Q: A phenylalanine sits on a lysine-rich helix, in a site that also takes in a strand and its neighboring loops. The target is a family 10 glycosylhydrolase from the FCB group, possibly just one domain of it.

Target sequence: MNVFCEGHNYYDRGVVYWKHPEWATIVYTKDGFIPITQQKHKYSAMVNPALEQVREYELNIIQEVVKNFDVDGIVLDRVRYDGIYADFSDSSREKFEMWLGKKIKFPDDIFRIEGDSIIKGRYFKEWVKWRAFVIKDFFKRAREIVKR

Starting minibinder, 65 residues: MLFEIRLKDDDLEVTFIFDDDGDTVFIIIKFKDEPPTVFAARKDGYYKDDDGNLLYANSVLLPVS

Structure prediction before any mutation:
Amino acid sequence: MNVFCEGHNYYDRGVVYWKHPEWATIVYTKDGFIPITQQKHKYSAMVNPALEQVREYELNIIQEVVKNFDVDGIVLDRVRYDGIYADFSDSSREKFEMWLGKKIKFPDDIFRIEGDSIIKGRYFKEWVKWRAFVIKDFFKRAREIVKR
Amino acid sequence: MLFEIRLKDDDLEVTFIFDDDGDTVFIIIKFKDEPPTVFAARKDGYYKDDDGNLLYANSVLLPVS
């Protein structure tokens, strides 16, 4: 099961972008914050794991598979962010600031782009840790579902 | 250069291994009383270890029971 990736054949996932364009990963580029669906790789695009609606949608799929099929386990794939340039949406900023407990200079306090590299900001490590926490929480919730 | 972040809960420990730019290279997931699972985040879905073994681990297995 490709969890945070659109366009795979595991359960009807293609409709997600038609109904929820705001779920698409927002990529930090030299040209600004751009939805991943506007990049050259349109056939397989990731959603923002930090959105509770996204996580609940994916967890409900796991629950339906376990409930409706006699399986010994579920293989989860792509339970991660797309890369360090993801996700720079306003929603991710707000959730990170809430977790951090302060407002930041966005995106520079995380990092800024110079050519092909990044210049790390004062909260770069906290940003990486926050994203890791989002992913760990999903694994915990998925485990709780399959153990029911 | 690689660095790691370990996040621990009651019966779950997740170790994230990142490259120097903060991109995830590995996620090591350890549930209590189960063997650890390694999840490789490479674009091609695998990498080779120092011994040349192909580590093909894009996925985490969650046992139902």

What do we have to go on?

A: Every structure and outcome here is a computed prediction, with no experiment behind it. Each step adds mutations to the template, the best design so far. The starting binder has no reliable placement on the target.

Q: What does F3M+F16R+D23T+E34I do?

A: Computed binding goes down. The mutations alter two binder strands and remove two loop acids, but neither version docks convincingly, so contacts cannot explain the drop.

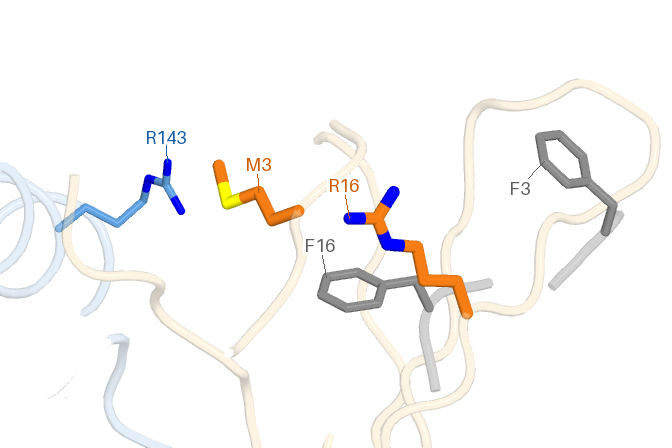
F16R and F3M near target R143, with the old binder laid onto the new pose; old side chains are gray, new ones orange and target residues blue. Dashes in these pictures mark polar contacts in a single prediction; the description keeps to bonds found in a majority of the models.

Q: And L7D+T37V+A41P?

A: It is a poorer predicted binder than the start. A charge replaces leucine in the binder's first strand and a proline enters a loop. The placement stays uncertain, leaving the cause open.

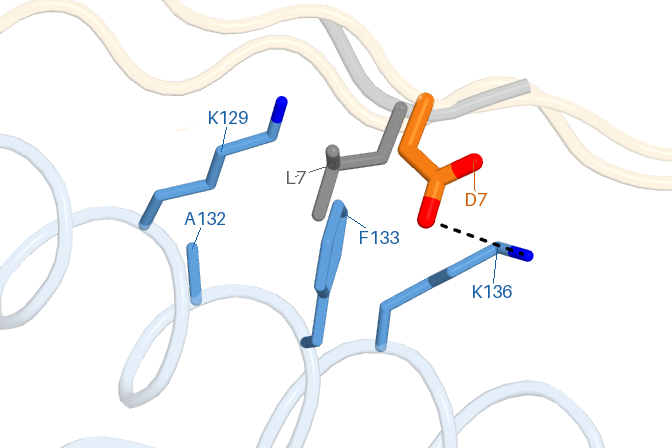
L7D with target K129, A132, F133 and K136.

Q: What about L7N+L62F+P63I?

A: This is inferior by the score. Binder position 7 turns polar and the last strand gains bulk, again without a dependable interface to interpret.

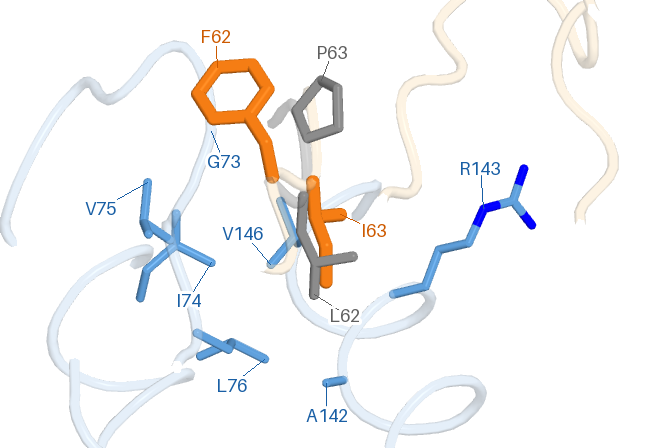
L62F and P63I with target G73 to L76, A142, R143 and V146.

Q: How does F39M+A57S+V60I fare?

A: Computed binding goes up, and this becomes the template. A definite pose appears. In the binder's last strand, I60 hydrogen-bonds backbone to backbone with target L76, as paired strands do, while its side chain rests against target F139. Binder M39 also meets F139, and S57 has no lasting contact. Aliphatic side chains plausibly fit well around that ring, though no single mutation can take the credit.

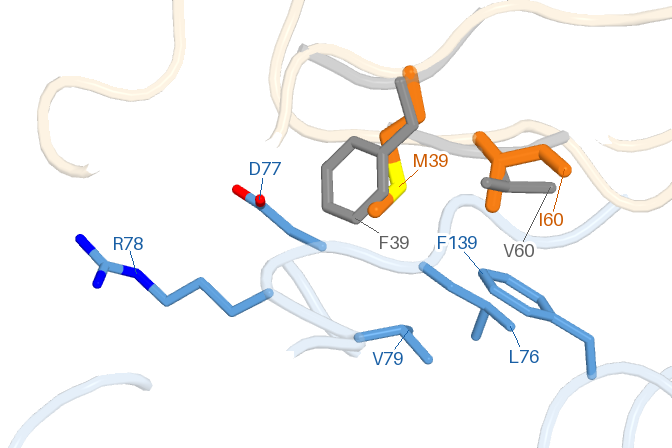
V60I and F39M with target L76 to V79 and F139.

Q: What happens with L7W+F18I+D23W?

A: The result is a poorer predicted binder. Binder W7 keeps leucine's contacts with target K129, A132, F133 and K136, reaches W99 and hydrogen-bonds to the K129 backbone. I18 still meets target V128. W23 lies against target G83, I84 and Y85 but loses aspartate's hydrogen bond to the I84 backbone.

Elsewhere, binder L62 gains target R143, but the salt bridges from binder D11 to K140 and E34 to R143 disappear, as does the M39 contact with F139. Those losses may outweigh the added surface.

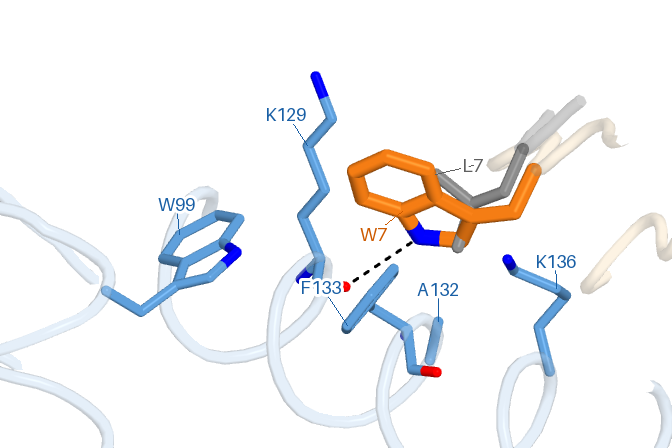
L7W with target W99, K129, A132, F133 and K136.

Q: And F18Y+I29L+V64L?

A: Computed binding is about level, so the template stays. Binder Y18 and L29 keep their predecessors' partners, target V128 and F139. L64 retains the backbone bond to target D72 and extends to V66, V71 and V146. The binder's D11 bridge and M39 contact are lost, perhaps offsetting that gain.

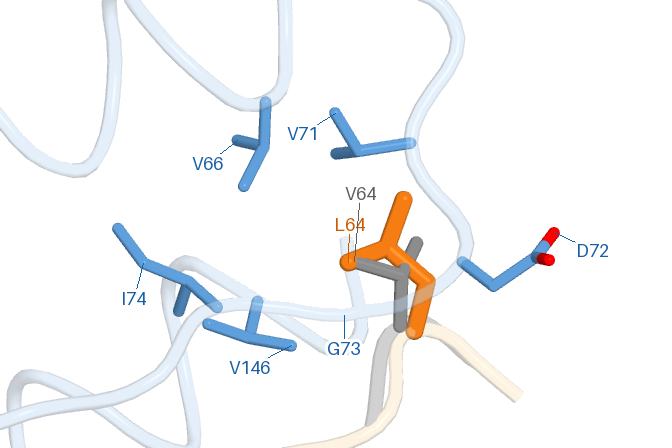
V64L with target V66, V71 to I74 and V146.

Q: What comes of D11E+A41F+R42I?

A: It is inferior by the score, and the pose becomes uncertain. In the template, binder D11 pairs with target K140, the A41 backbone bonds to target R80, and R42 grazes R80. Two bulky hydrophobic residues may suit that charged spot badly, but the mutations cannot be separated.

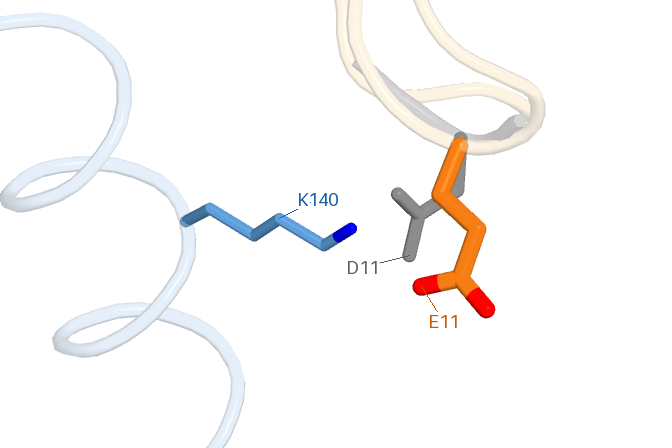
D11E with target K140.

Q: How about K8R+N58D+L61F+L62E?

A: Computed binding falls sharply, with no trustworthy pose left. Binder K8 only brushes target K136 in the template, N58 bonds to R78 and R80, and L61 lies on G73 and I74. L62 pairs with the target's I74 backbone and nestles among L76, A142 and V146. Putting a charge into that nonpolar patch is a likely cost.

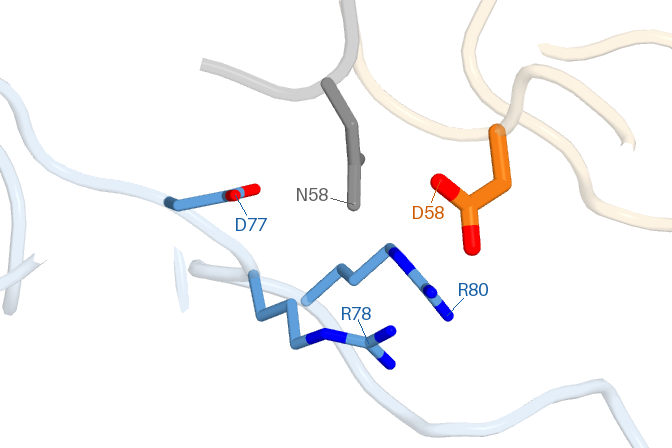
N58D with target D77, R78 and R80, the variant laid onto the earlier design's pose.

Q: What does D9Q+F31D+I60Y give?

A: A much poorer predicted binder, which no longer settles in place. D9Q removes the charge that bridges to target K136 and K140. F31D takes away a ring lying along target R143, and I60Y puts a larger, more polar side chain beside target F139. Any of these could contribute.

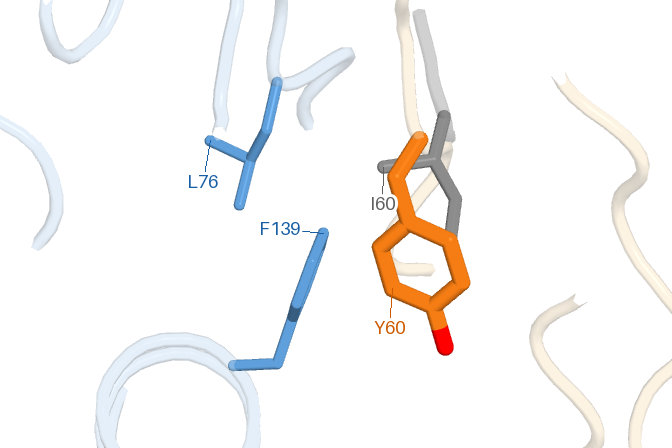
I60Y with target L76 and F139.

Q: And L12P+R42F+L62Q?

A: By the score it is far inferior, and the docking is unreliable. In the template, binder L12 covers target K136, F139 and K140. Proline lacks a backbone NH and may distort that second strand. R42F alters a marginal contact with target R80, while L62Q again brings polarity to the patch around target L76.

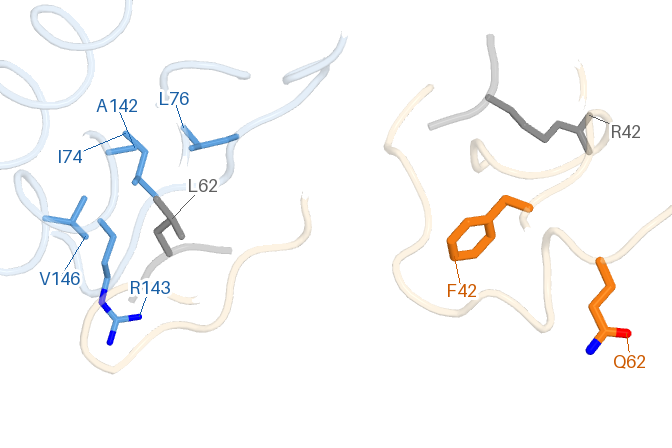
L62Q and R42F, with target I74, L76, A142, R143 and V146 drawn and the variant laid onto the earlier design's pose.

Q: What is the effect of G22W+D23M+M39Y?

A: Computed binding drops, and the placement is in doubt. Binder G22 skims target I84, F124, V128 and R131, where tryptophan may lack room. M23 cannot make aspartate's hydrogen bond to the target's I84 backbone, and Y39 returns a ring to the position facing target F139.

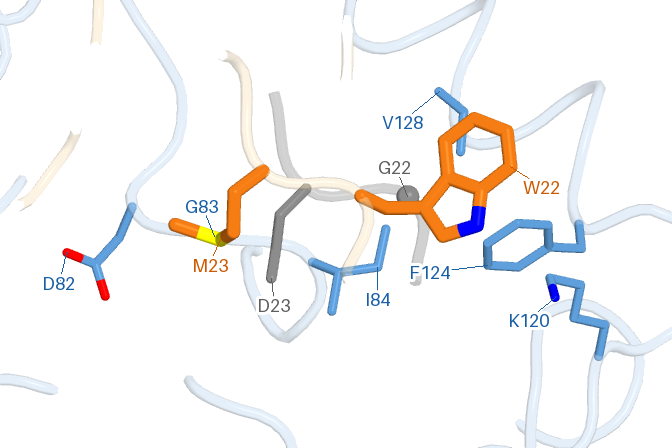
G22W and D23M with target D82 to I84, K120, F124 and V128.

Q: What about L12M+F18E+R42A+S65N?

A: This is a poorer predicted binder, without a settled pose. Binder R42 and S65 have only glancing contacts in the template, so suspicion falls more on the other two. L12M reshapes the contact with target K136, F139 and K140, and F18E sets a charge against the target's nonpolar V128.

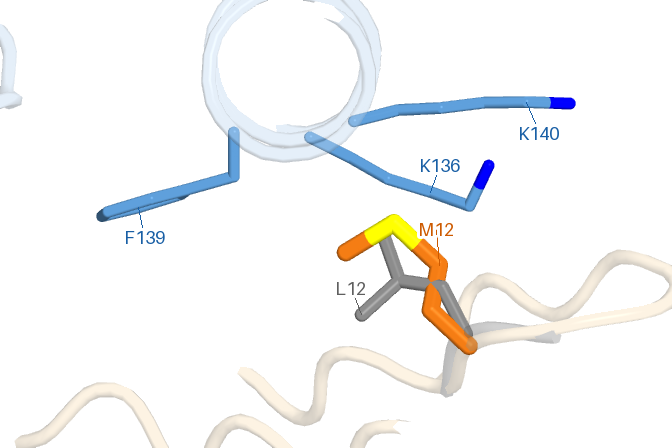
L12M with target K136, F139 and K140.

Q: How does F18V+F26L+N58D+L61Y turn out?

A: It is superior by the score and becomes the template. Binder D58 keeps the backbone pairing with target R78 and now forms salt bridges with R78 and R80. Y61 stays on target G73 and I74, adding hydrogen bonds to the D72 and G73 backbone. V18 has only light contact with target V128, position 26 stays off the interface, and the binder's D11 bridge is lost.

The new polar bonds plausibly drive the gain. N58D also appears in step 8, so that decline probably comes from the mutations accompanying it.

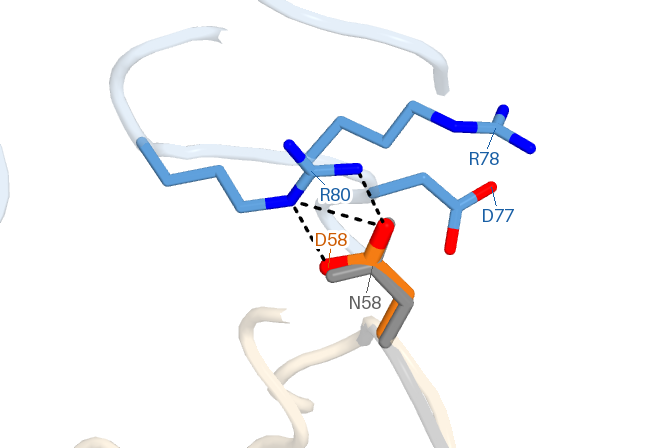
N58D with target D77, R78 and R80.

Q: And D21W+E34K+D58R+Y61N?

A: Computed binding goes down. E34K reverses a binder charge that pairs with target R143 and K147, and D58R does likewise at R78 and R80. Those bridges vanish, as expected when positive charges face each other. N61 only grazes the target strand, and W21 trades faint contacts with target I84, I118 and F124 for S117.

Binder S59 also loses its bond to target D77, L7 leaves K129, and M39 shifts from F139 to V79. New contacts from binder D9 to K136 and D11 to K147 apparently do not compensate.

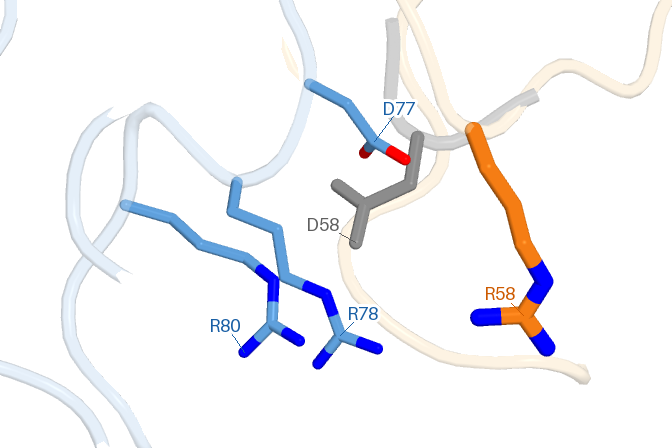
D58R with target D77, R78 and R80.

Q: What does F16L+A41Q+V64L do?

A: It makes a far poorer predicted binder, with no clear pose. F16L removes a ring resting on target A132 and I135, and A41Q enlarges a residue whose backbone bonds to target R80. V64L, beside target V71, D72 and V146, is tolerated in step 6 on an earlier template, which makes the other two likelier causes.

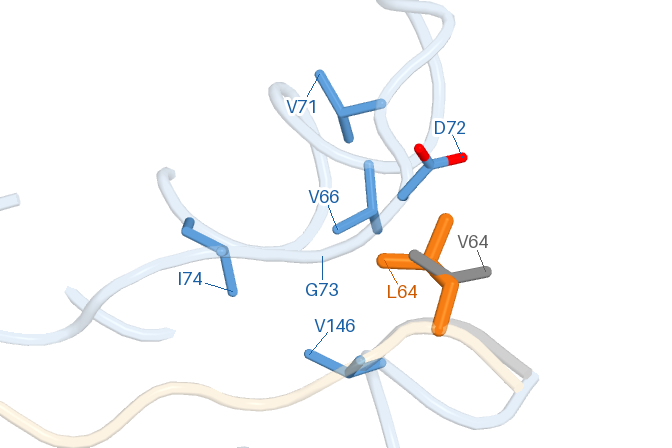
V64L with target V66, V71 to I74 and V146.

Q: What happens with D11E+V14A+I29L?

A: Computed binding rises, and these mutations are kept. Binder E11 lies against target K140, where the template's D11 has no lasting contact. A14 still touches target K136, and L29 still meets F139. Binder F16 now reaches K136 too, while L62 and the P63 backbone engage target R143.

The smaller alanine may let the binder settle closer to the helix, but its effect is not isolated. D11E's presence here suggests that the mutations at 41 and 42 account for step 7.

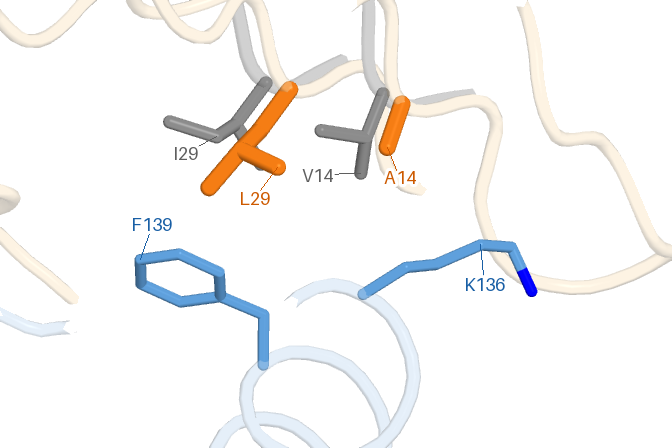
V14A and I29L with target K136 and F139.

Q: Which design is best overall?

A: The one combining steps 4, 13 and 16. It is a far better predicted binder than the start, with a confidently modelled interface.

Final sequence: MLFEIRLKDDELEATFIVDDDGDTVLIILKFKDEPPTVMAARKDGYYKDDDGNLLYSDSIYLPVS

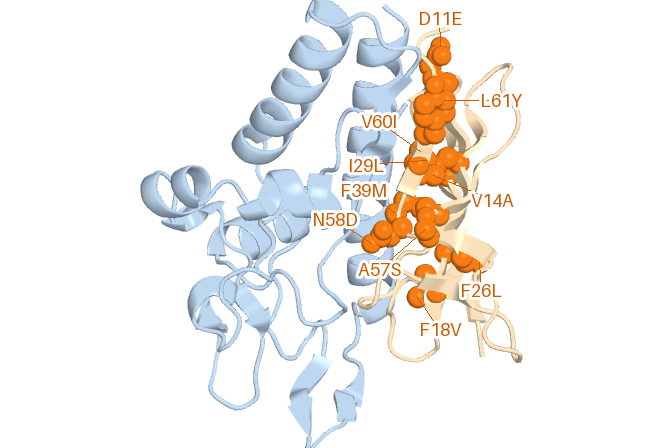
The whole final complex, with the target pale blue, the binder pale orange and side chains that differ from the start as orange spheres.

Q: What does this target want from a binder?

A: The predictions favor a strand that pairs with the target's backbone, using binder positions 58, 60, 62 and 64 against R78, L76, I74 and D72. Tyrosine at 61 adds hydrogen bonds there, and serine at 59 bonds to target D77.

They also favor hydrophobic cover for the helix. Binder L12, L29, F31, M39 and I60 surround target F139. L62 fills the patch at target L76, A142 and V146, while L7 and F16 lie by target A132.

Around that core, acids suit the target's positive charges: binder D9 by K136 and K140, E11 by K140, E34 by R143 and K147, and D58 by R78, despite the nearby D77. Binder D23 bonds to the target's I84 backbone.

Since the mutations always come in groups, the cautions are inferences. The predictions lean against positive charges at binder positions 34 and 58, polar residues at 7 and 62, proline at 12, tyrosine at 39 or 60, and added bulk at 22, 23 or 41.